The starting design is a 65-residue minibinder that lays two helices and an N-terminal loop against a helical surface of a glyoxalase from Cytophagales.

Target sequence: MNNESRQMPDRPVVDTRPTAVSVAEQFQNQTLRPVLKLLDAGLMTYWLHHLPKRKTPFERFTKPEKLAHIERAIRDDTKLRLTLVGMVLGQFTPEEWAIFTANESELTRRLLTLLIQRLQSHIDT

Starting binder: MLEEYTEQDIRDVMGFLREMIAKLQAKIRRGEGTALVRRLLRQFQNGHYFAARLLAMLQARRAAQ

Predicted structure:
């Protein structure tokens, strides 16, 4: 059995087992990743629509520069971030919304990372 | 979440989403309502709905202060 996180005698072991994941990680795997896959075309469509408003030349960037630009845009552009986050949260059931709001700080951070990665996955050399 | 955004930011986002929605609705009226078009329309409508709910929560929070 896998108990790699054992440090004190009577811990809640269930939450530290290799197959036991946090509420946030369960939500990420069971809700965020499937929703992002569902929305892949919509997120990319909106990103491309957004580009004319950011003073291109995004197309002239090297691949590393394109990847960095996506990350910077999501982290720095409040309206872009709200739009992409809202598209995801707009897919949630009431139960998923409740889990998200109960863990908002961590799940927002995880969602932003996944959004960046999703858009970056469209950049090929 | 609510402390990150102004009412104007949320209204601007709703406006962007309405523009996308209107373009997709026009495609459907022209008989160009493919499965993809209808899926994108629903996705942008859901995003708009979320933004509208966020705006309502922000307004309610300010009214309680």
């Amino acid at each position: 059995m896998n108990n790699e996180s054992r440090q004190m005698p009577d811990r809640p072991v269930v939450d530290t087992r290799p197959t036991a994941v946090s509420v946030a990680e369960q939500f990420q795997n069971q809700t965020l990743r499937p929703v992002l896959k569902l929305l892949d075309a919509g997120l990319m469509t909106y990103w491309l629509h957004h580009l004319p408003k950011r003073k291109t030349p995004f197309e002239r960037f090297t691949k590393p520069e394109k990847l960095a630009h996506i990350e910077r845009a999501i982290r720095d552009d409040t309206k872009l971030r709200l739009t992409l986050v809202g598209m995801v949260l707009g897919q949630f059931t009431p139960e998923e919304w409740a889990i998200f709001t109960a863990n908002e700080s961590e799940l927002t951070r995880r969602l932003l990372t996944l959004l960046i990665q999703r858009l970056q996955s469209h950049i090929d050399t | 979440m609510l402390e990150e955004y102004t009412e104007q930011d949320i209204r601007d986002v709703m406006g962007f989403l309405r523009e996308m929605i209107a373009k997709l609705q026009a495609k459907i009226r022209r008989g160009e309502g493919t499965a993809l078009v209808r899926r994108l329309l629903r996705q942008f409508q859901n995003g708009h709905y979320f933004a509208a709910r966020l705006l309502a929560m922000l307004q309610a929070r300010r009214a309680a202060q």

The binder's loop reaches target Glu104, Arg81, Thr78 and Leu82. Its first helix lies across target Lys79, Leu82 and Thr83 and on to Tyr46 and His49, while its second runs from target Leu39 and Ala41 to Leu89 and Trp97.

All structures and binding changes here are computed predictions, with nothing measured in the lab. Each variant is made from, and compared with, the best design so far, which I call the baseline.

## Met1Arg

Binder Met1, at the tip of the loop, makes a backbone hydrogen bond to target Glu104. Met1Arg is a large predicted loss for binding. The variant cannot be placed on the target with confidence, so there are no new contacts to read. Arginine might look like a good partner for glutamate, but the nearby target Leu89 and Phe100 probably suit a nonpolar side chain better.

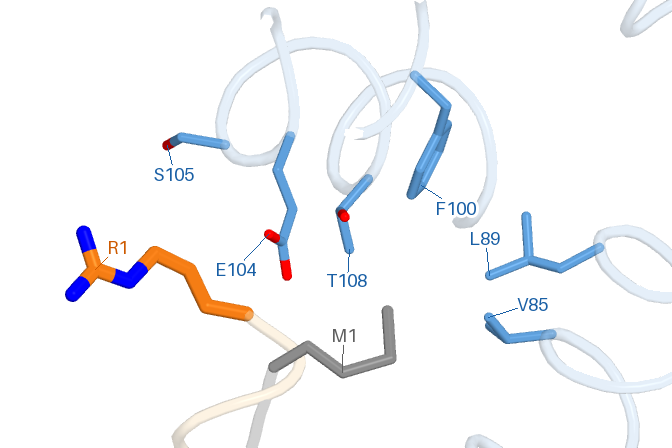
Met1Arg near target Leu89, Phe100 and Glu104, with the old side chain gray, the new one orange and target residues blue. Here and below, any dashes link polar atoms that lie close in one sampled model; the discussion ignores those that don't recur across predictions.

## Gly47Ile

Binder Gly47, in the second helix, only grazes target Gly86 and Met87. Gly47Ile is predicted to make the binder far less potent at binding than the baseline, and no reliable complex emerges. Glycine probably lets the helices approach closely, leaving no room for a branched side chain.

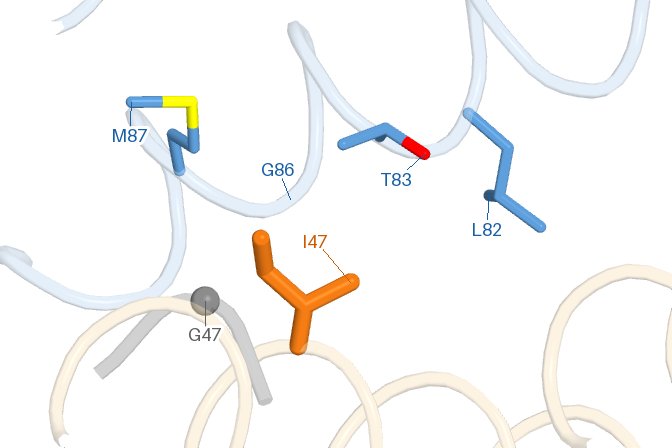
Gly47Ile opposite target Gly86 and Met87.

## Val13Phe

Binder Val13, in the first helix, rests against target Lys79, Leu82 and Thr83. The modelled interface after Val13Phe is much less stable, with no dependable binding position. The likely trouble is a rigid ring forced into a space that fits valine.

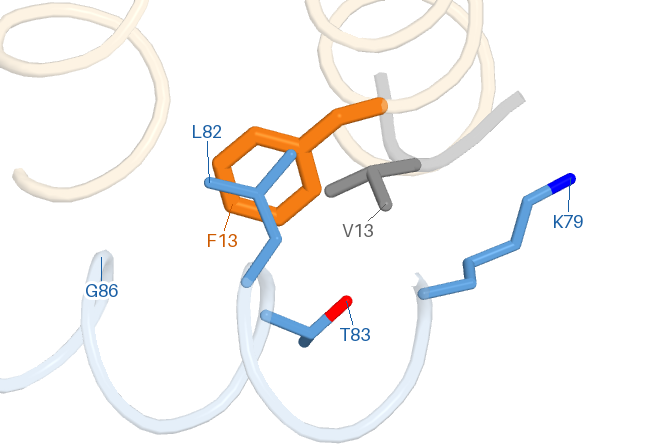
Val13Phe beside target Lys79, Leu82 and Thr83.

## Val13Ala

Val13Ala shortens the same binder valine, which touches target Lys79, Leu82 and Thr83. This mutation strongly disfavors binding in the prediction. Alanine reaches only Leu82, so it presumably leaves the site underfilled. Together with the phenylalanine result, that suggests a narrow size window.

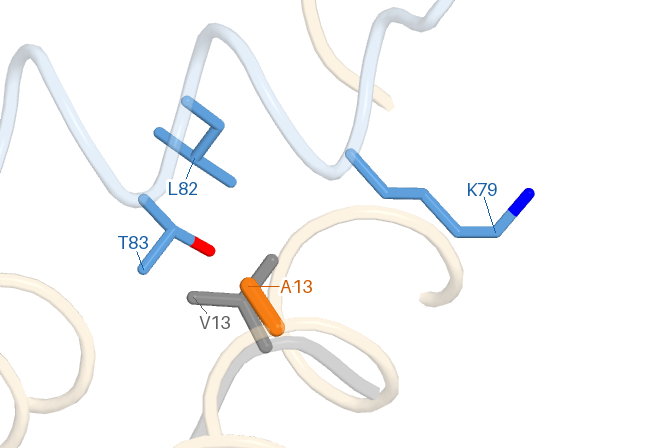
Val13Ala with target Lys79, Leu82 and Thr83.

## Leu17Phe

One turn along, binder Leu17 leans on target Thr83. Leu17Phe is predicted to render the binder stickier toward the target, and it becomes the baseline. The ring keeps Thr83 and adds target Met87, plausibly filling space that leucine leaves open; aromatic rings often pair well with methionine. Elsewhere, binder Met1 picks up target Phe100, and binder Leu54 meets target Leu82.

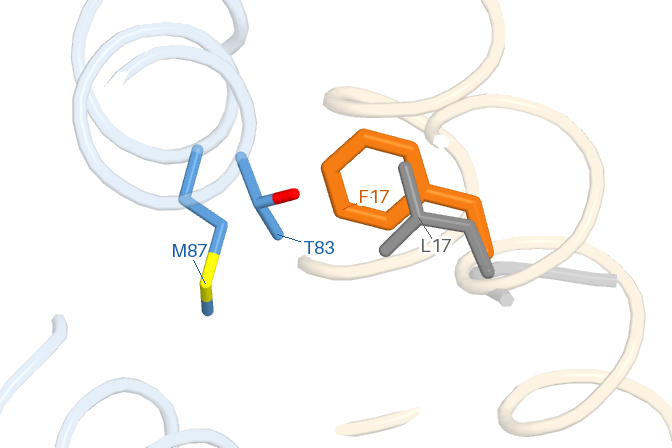
Leu17Phe next to target Thr83 and Met87.

## Tyr5Leu

Binder Tyr5, in the loop, lies against target Thr78 and Leu82. The expected effect of Tyr5Leu on affinity is severely detrimental. No trustworthy arrangement is found for the pair. Leucine is nonpolar too, so greasiness alone seems insufficient, and tyrosine's shape or hydroxyl may matter.

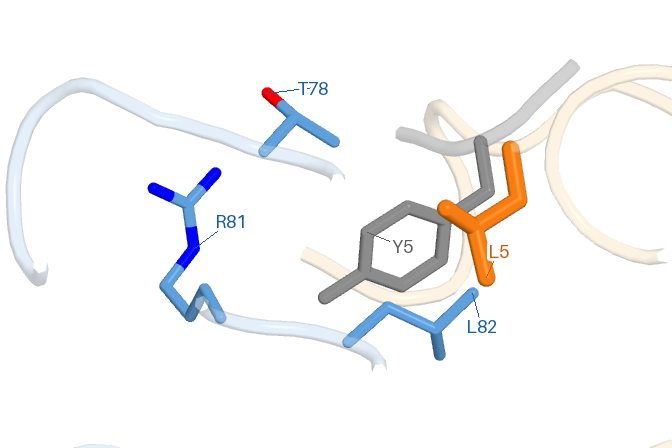
Tyr5Leu near target Thr78, Arg81 and Leu82.

## Phe17Asn

Binder Phe17 covers target Thr83 and Met87 in the baseline. Phe17Asn is a heavy loss for predicted binding, and the binder's placement becomes uncertain. A short polar amide probably cannot replace the ring's packing, and burying it would mean shedding water with little in return.

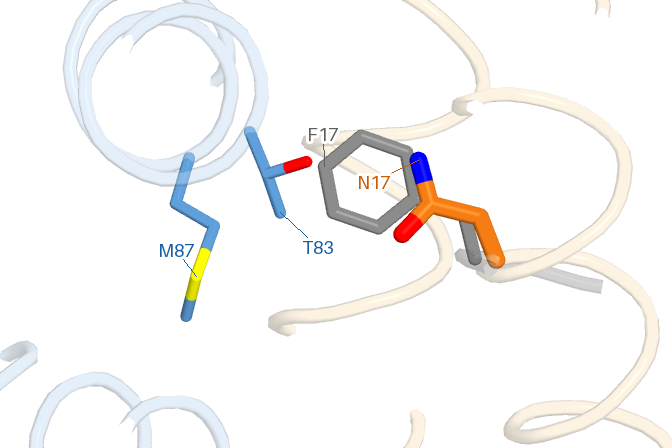
Phe17Asn alongside target Thr83 and Met87.

## Met1Asp

Binder Met1 now nestles against target Leu89, Phe100 and Glu104, still with its backbone hydrogen bond to Glu104. Met1Asp is expected to leave the binder far less potent at binding.

The aspartate puts a negative charge close to Glu104. Binder Leu2 gains contacts with target Leu89 and Trp97 and a backbone hydrogen bond to Glu104, while binder Leu54 loses target Leu82. Repulsion probably contributes, but since arginine also fares badly, losing methionine's nonpolar packing may be the shared cause.

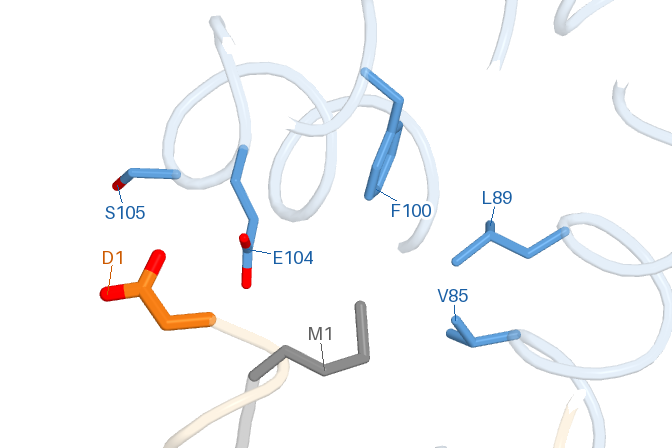
Met1Asp among target Leu89, Phe100 and Glu104.

## Tyr5Trp

Tyr5Trp enlarges the binder ring that sits on target Thr78 and Leu82. The computed interface is far less stable afterwards, and it offers no reliable contacts to inspect. With leucine also poorly tolerated, this site may need tyrosine's particular dimensions or its polar tip.

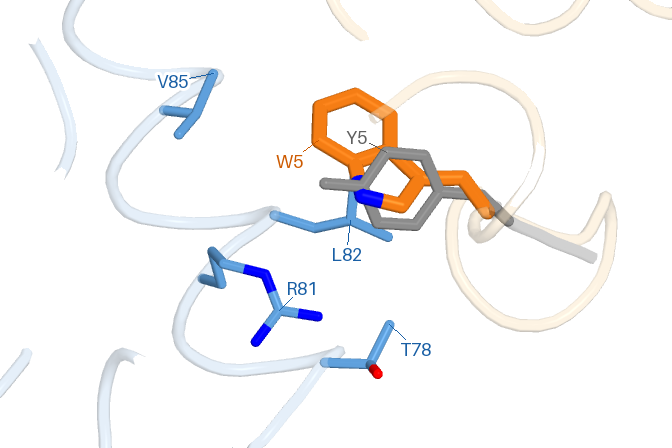
Tyr5Trp by target Thr78, Arg81, Leu82 and Val85.

## Phe16Ala

Binder Phe16, in the first helix, presses on target Tyr46. Phe16Ala favors binding in the prediction and joins Leu17Phe in the baseline.

Alanine still touches Tyr46, and the contacts around it shift. Binder Tyr5 gains a hydrogen bond to target Arg81, binder Phe17 reaches target Gly86, and binder Phe50 reaches target Gly90. The salt bridges from binder Glu4 to target Arg81 and from binder Asp12 to target Lys79 disappear, as does binder Val13's contact with Lys79. My reading is that removing the ring lets the binder settle more snugly.

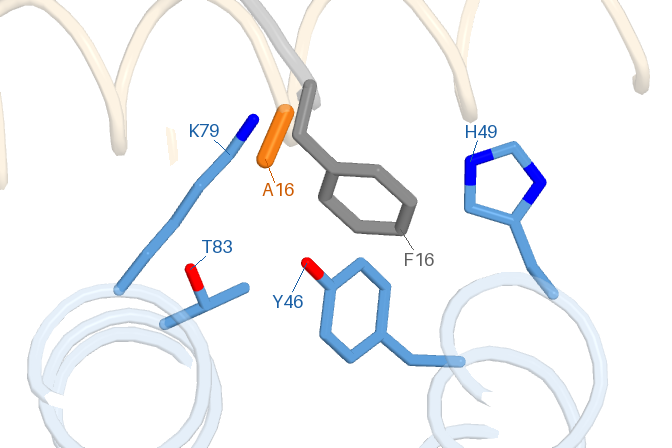
Phe16Ala with target Tyr46, His49, Lys79 and Thr83.

## Leu24His

Binder Leu24, in the first helix, has no consistent contact with the target. Leu24His leaves the modelled binder about as sticky as before, so leucine stays. Histidine just brushes target Thr45, and binder Phe44 trades target Tyr46 for Thr45. The position seems too peripheral for this swap to matter.

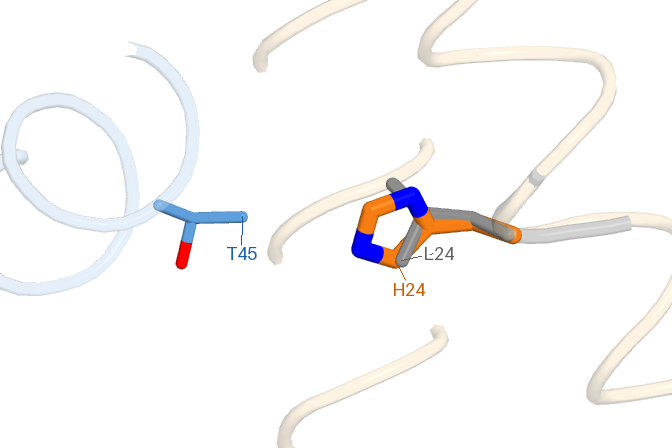
Leu24His near target Thr45.

## Phe50Ala

Binder Phe50, in the second helix, spreads over target Gly86, Leu89, Gly90 and Trp97. The predicted effect of Phe50Ala on affinity is beneficial, and the mutation is carried forward.

Alanine keeps only Leu89 and Trp97. However, binder Met1 gains target Thr108, binder Leu2 makes a backbone hydrogen bond to target Glu104, and binder Glu4 recovers its salt bridge with target Arg81. Binder Phe44 loses target Gly42. The ring may have been a wedge whose removal lets the loop seat better, so a well-contacted residue is not necessarily a helpful one.

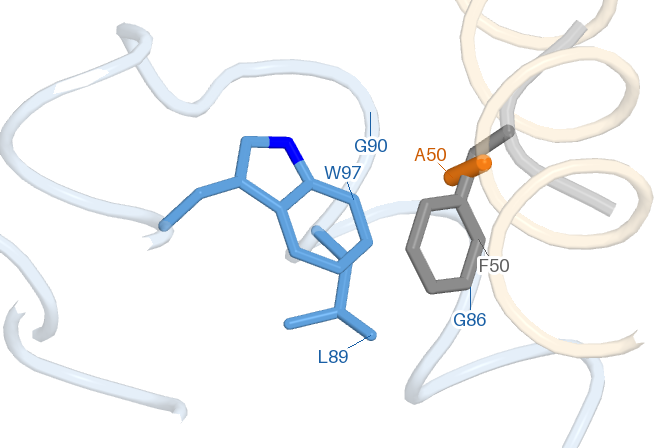
Phe50Ala facing target Gly86, Leu89, Gly90 and Trp97.

## Met20Val

Binder Met20, in the first helix, contacts target Tyr46 and His49. Met20Val is roughly binding-neutral in the prediction and is not kept. Valine holds both contacts. Binder Lys23 replaces binder Glu19 against His49, and binder Phe44 gains target Gly42 and Thr45. Either nonpolar side chain appears adequate here.

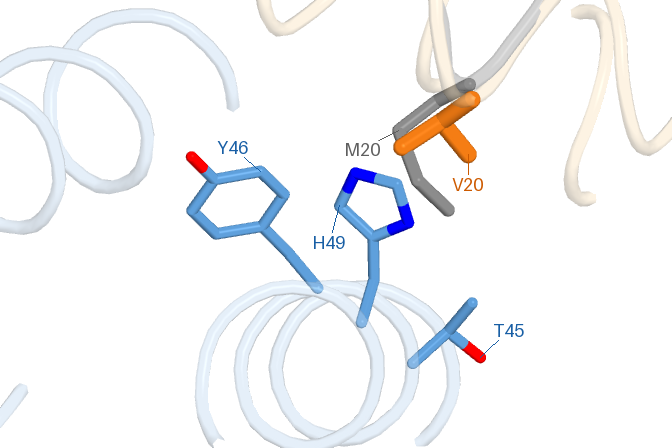
Met20Val beside target Thr45, Tyr46 and His49.

## Arg53Gln

Binder Arg53, in the second helix, lies along target Trp97. Arg53Gln is expected to leave the binder about equally potent at binding, so the baseline stands. Glutamine also rests on Trp97, suggesting that this contact does not depend on a positive charge.

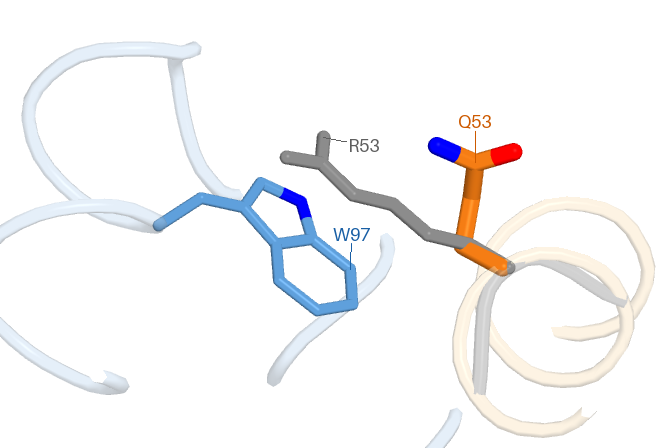
Arg53Gln next to target Trp97.

## Leu40Met

Binder Leu40, in the second helix, touches target Ala41. The modelled interface after Leu40Met is plausibly as stable as before, and leucine is retained. Methionine extends to target Gly42 and Thr45 as well as Ala41. The added contacts bring no evident benefit, perhaps because ordering a flexible side chain offsets them.

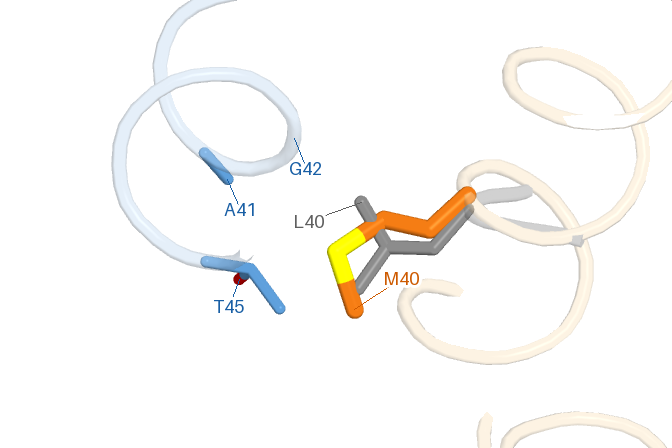
Leu40Met with target Ala41, Gly42 and Thr45.

## Glu4His

Binder Glu4, in the loop, forms a salt bridge with target Arg81. Glu4His has an essentially neutral influence on predicted binding, and the baseline is unchanged. Histidine finds no lasting partner on the target. The bridge seems dispensable, as charge pairs often are when water competes for them.

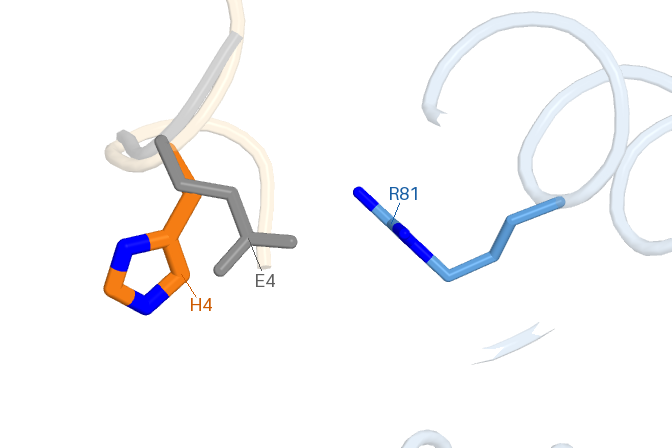
Glu4His near target Arg81.

## Arg53Leu

Arg53Leu puts a purely nonpolar side chain where the binder's arginine meets target Trp97. The binder is predicted to be no more or less sticky, so arginine stays. Leucine keeps the Trp97 contact, as glutamine does, which suggests that a few carbons against the indole ring are enough.

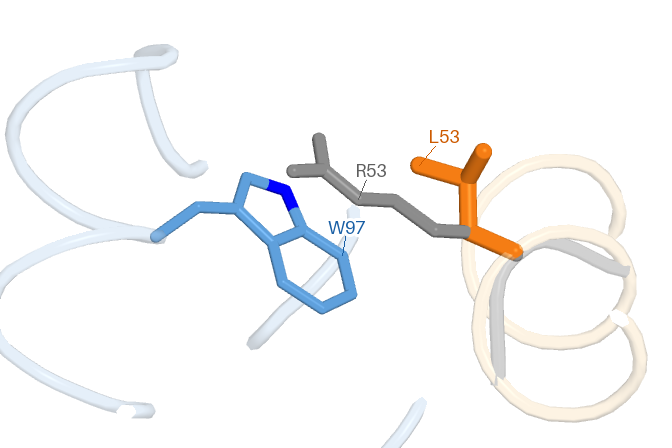
Arg53Leu alongside target Trp97.

## Phe17Tyr

Binder Phe17 now sits over target Thr83, Gly86 and Met87. Little or no effect on affinity is expected from Phe17Tyr, and it is not adopted. Tyrosine preserves that packing and adds hydrogen bonds to the backbone of Thr83 and Met87. These may only repay the cost of taking the hydroxyl out of water, leaving the ring to do the work.

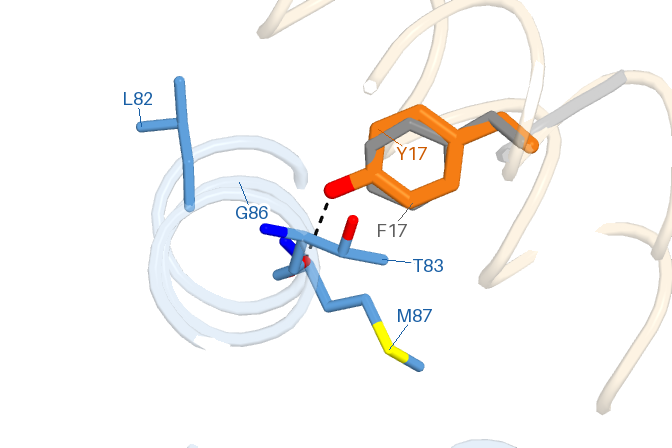
Phe17Tyr with target Thr83, Gly86 and Met87.

## What the target wants

The best design overall carries Leu17Phe, Phe16Ala and Phe50Ala. It ranks far above the start in predicted binding, and its interface is modelled with confidence.

Final binder: MLEEYTEQDIRDVMGAFREMIAKLQAKIRRGEGTALVRRLLRQFQNGHYAAARLLAMLQARRAAQ

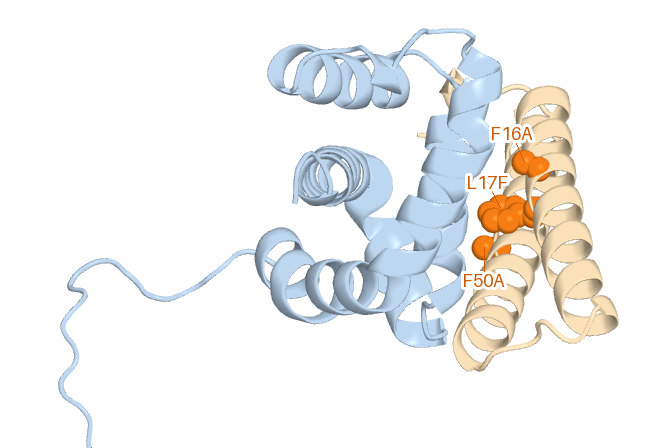
The whole final complex, with the target pale blue, the binder pale orange and the side chains changed by Phe16Ala, Leu17Phe and Phe50Ala as orange spheres.

The predictions favor a close fit along the target helix that bears Leu82, Thr83, Gly86 and Met87. On the binder, that means tyrosine at position 5, a valine-sized side chain at 13, an aromatic ring at 17 (phenylalanine or tyrosine) and glycine at 47. They also favor methionine at binder position 1, against target Phe100 and Glu104, and alanine over phenylalanine at 16 and 50.

Binder positions 4, 20, 24, 40 and 53 tolerate the replacements tried, without a predicted gain. The things to avoid, by these predictions, are either charge at binder position 1, leucine or tryptophan at 5, a much larger or smaller residue at 13, a small polar one at 17, and bulk at 16, 47 or 50.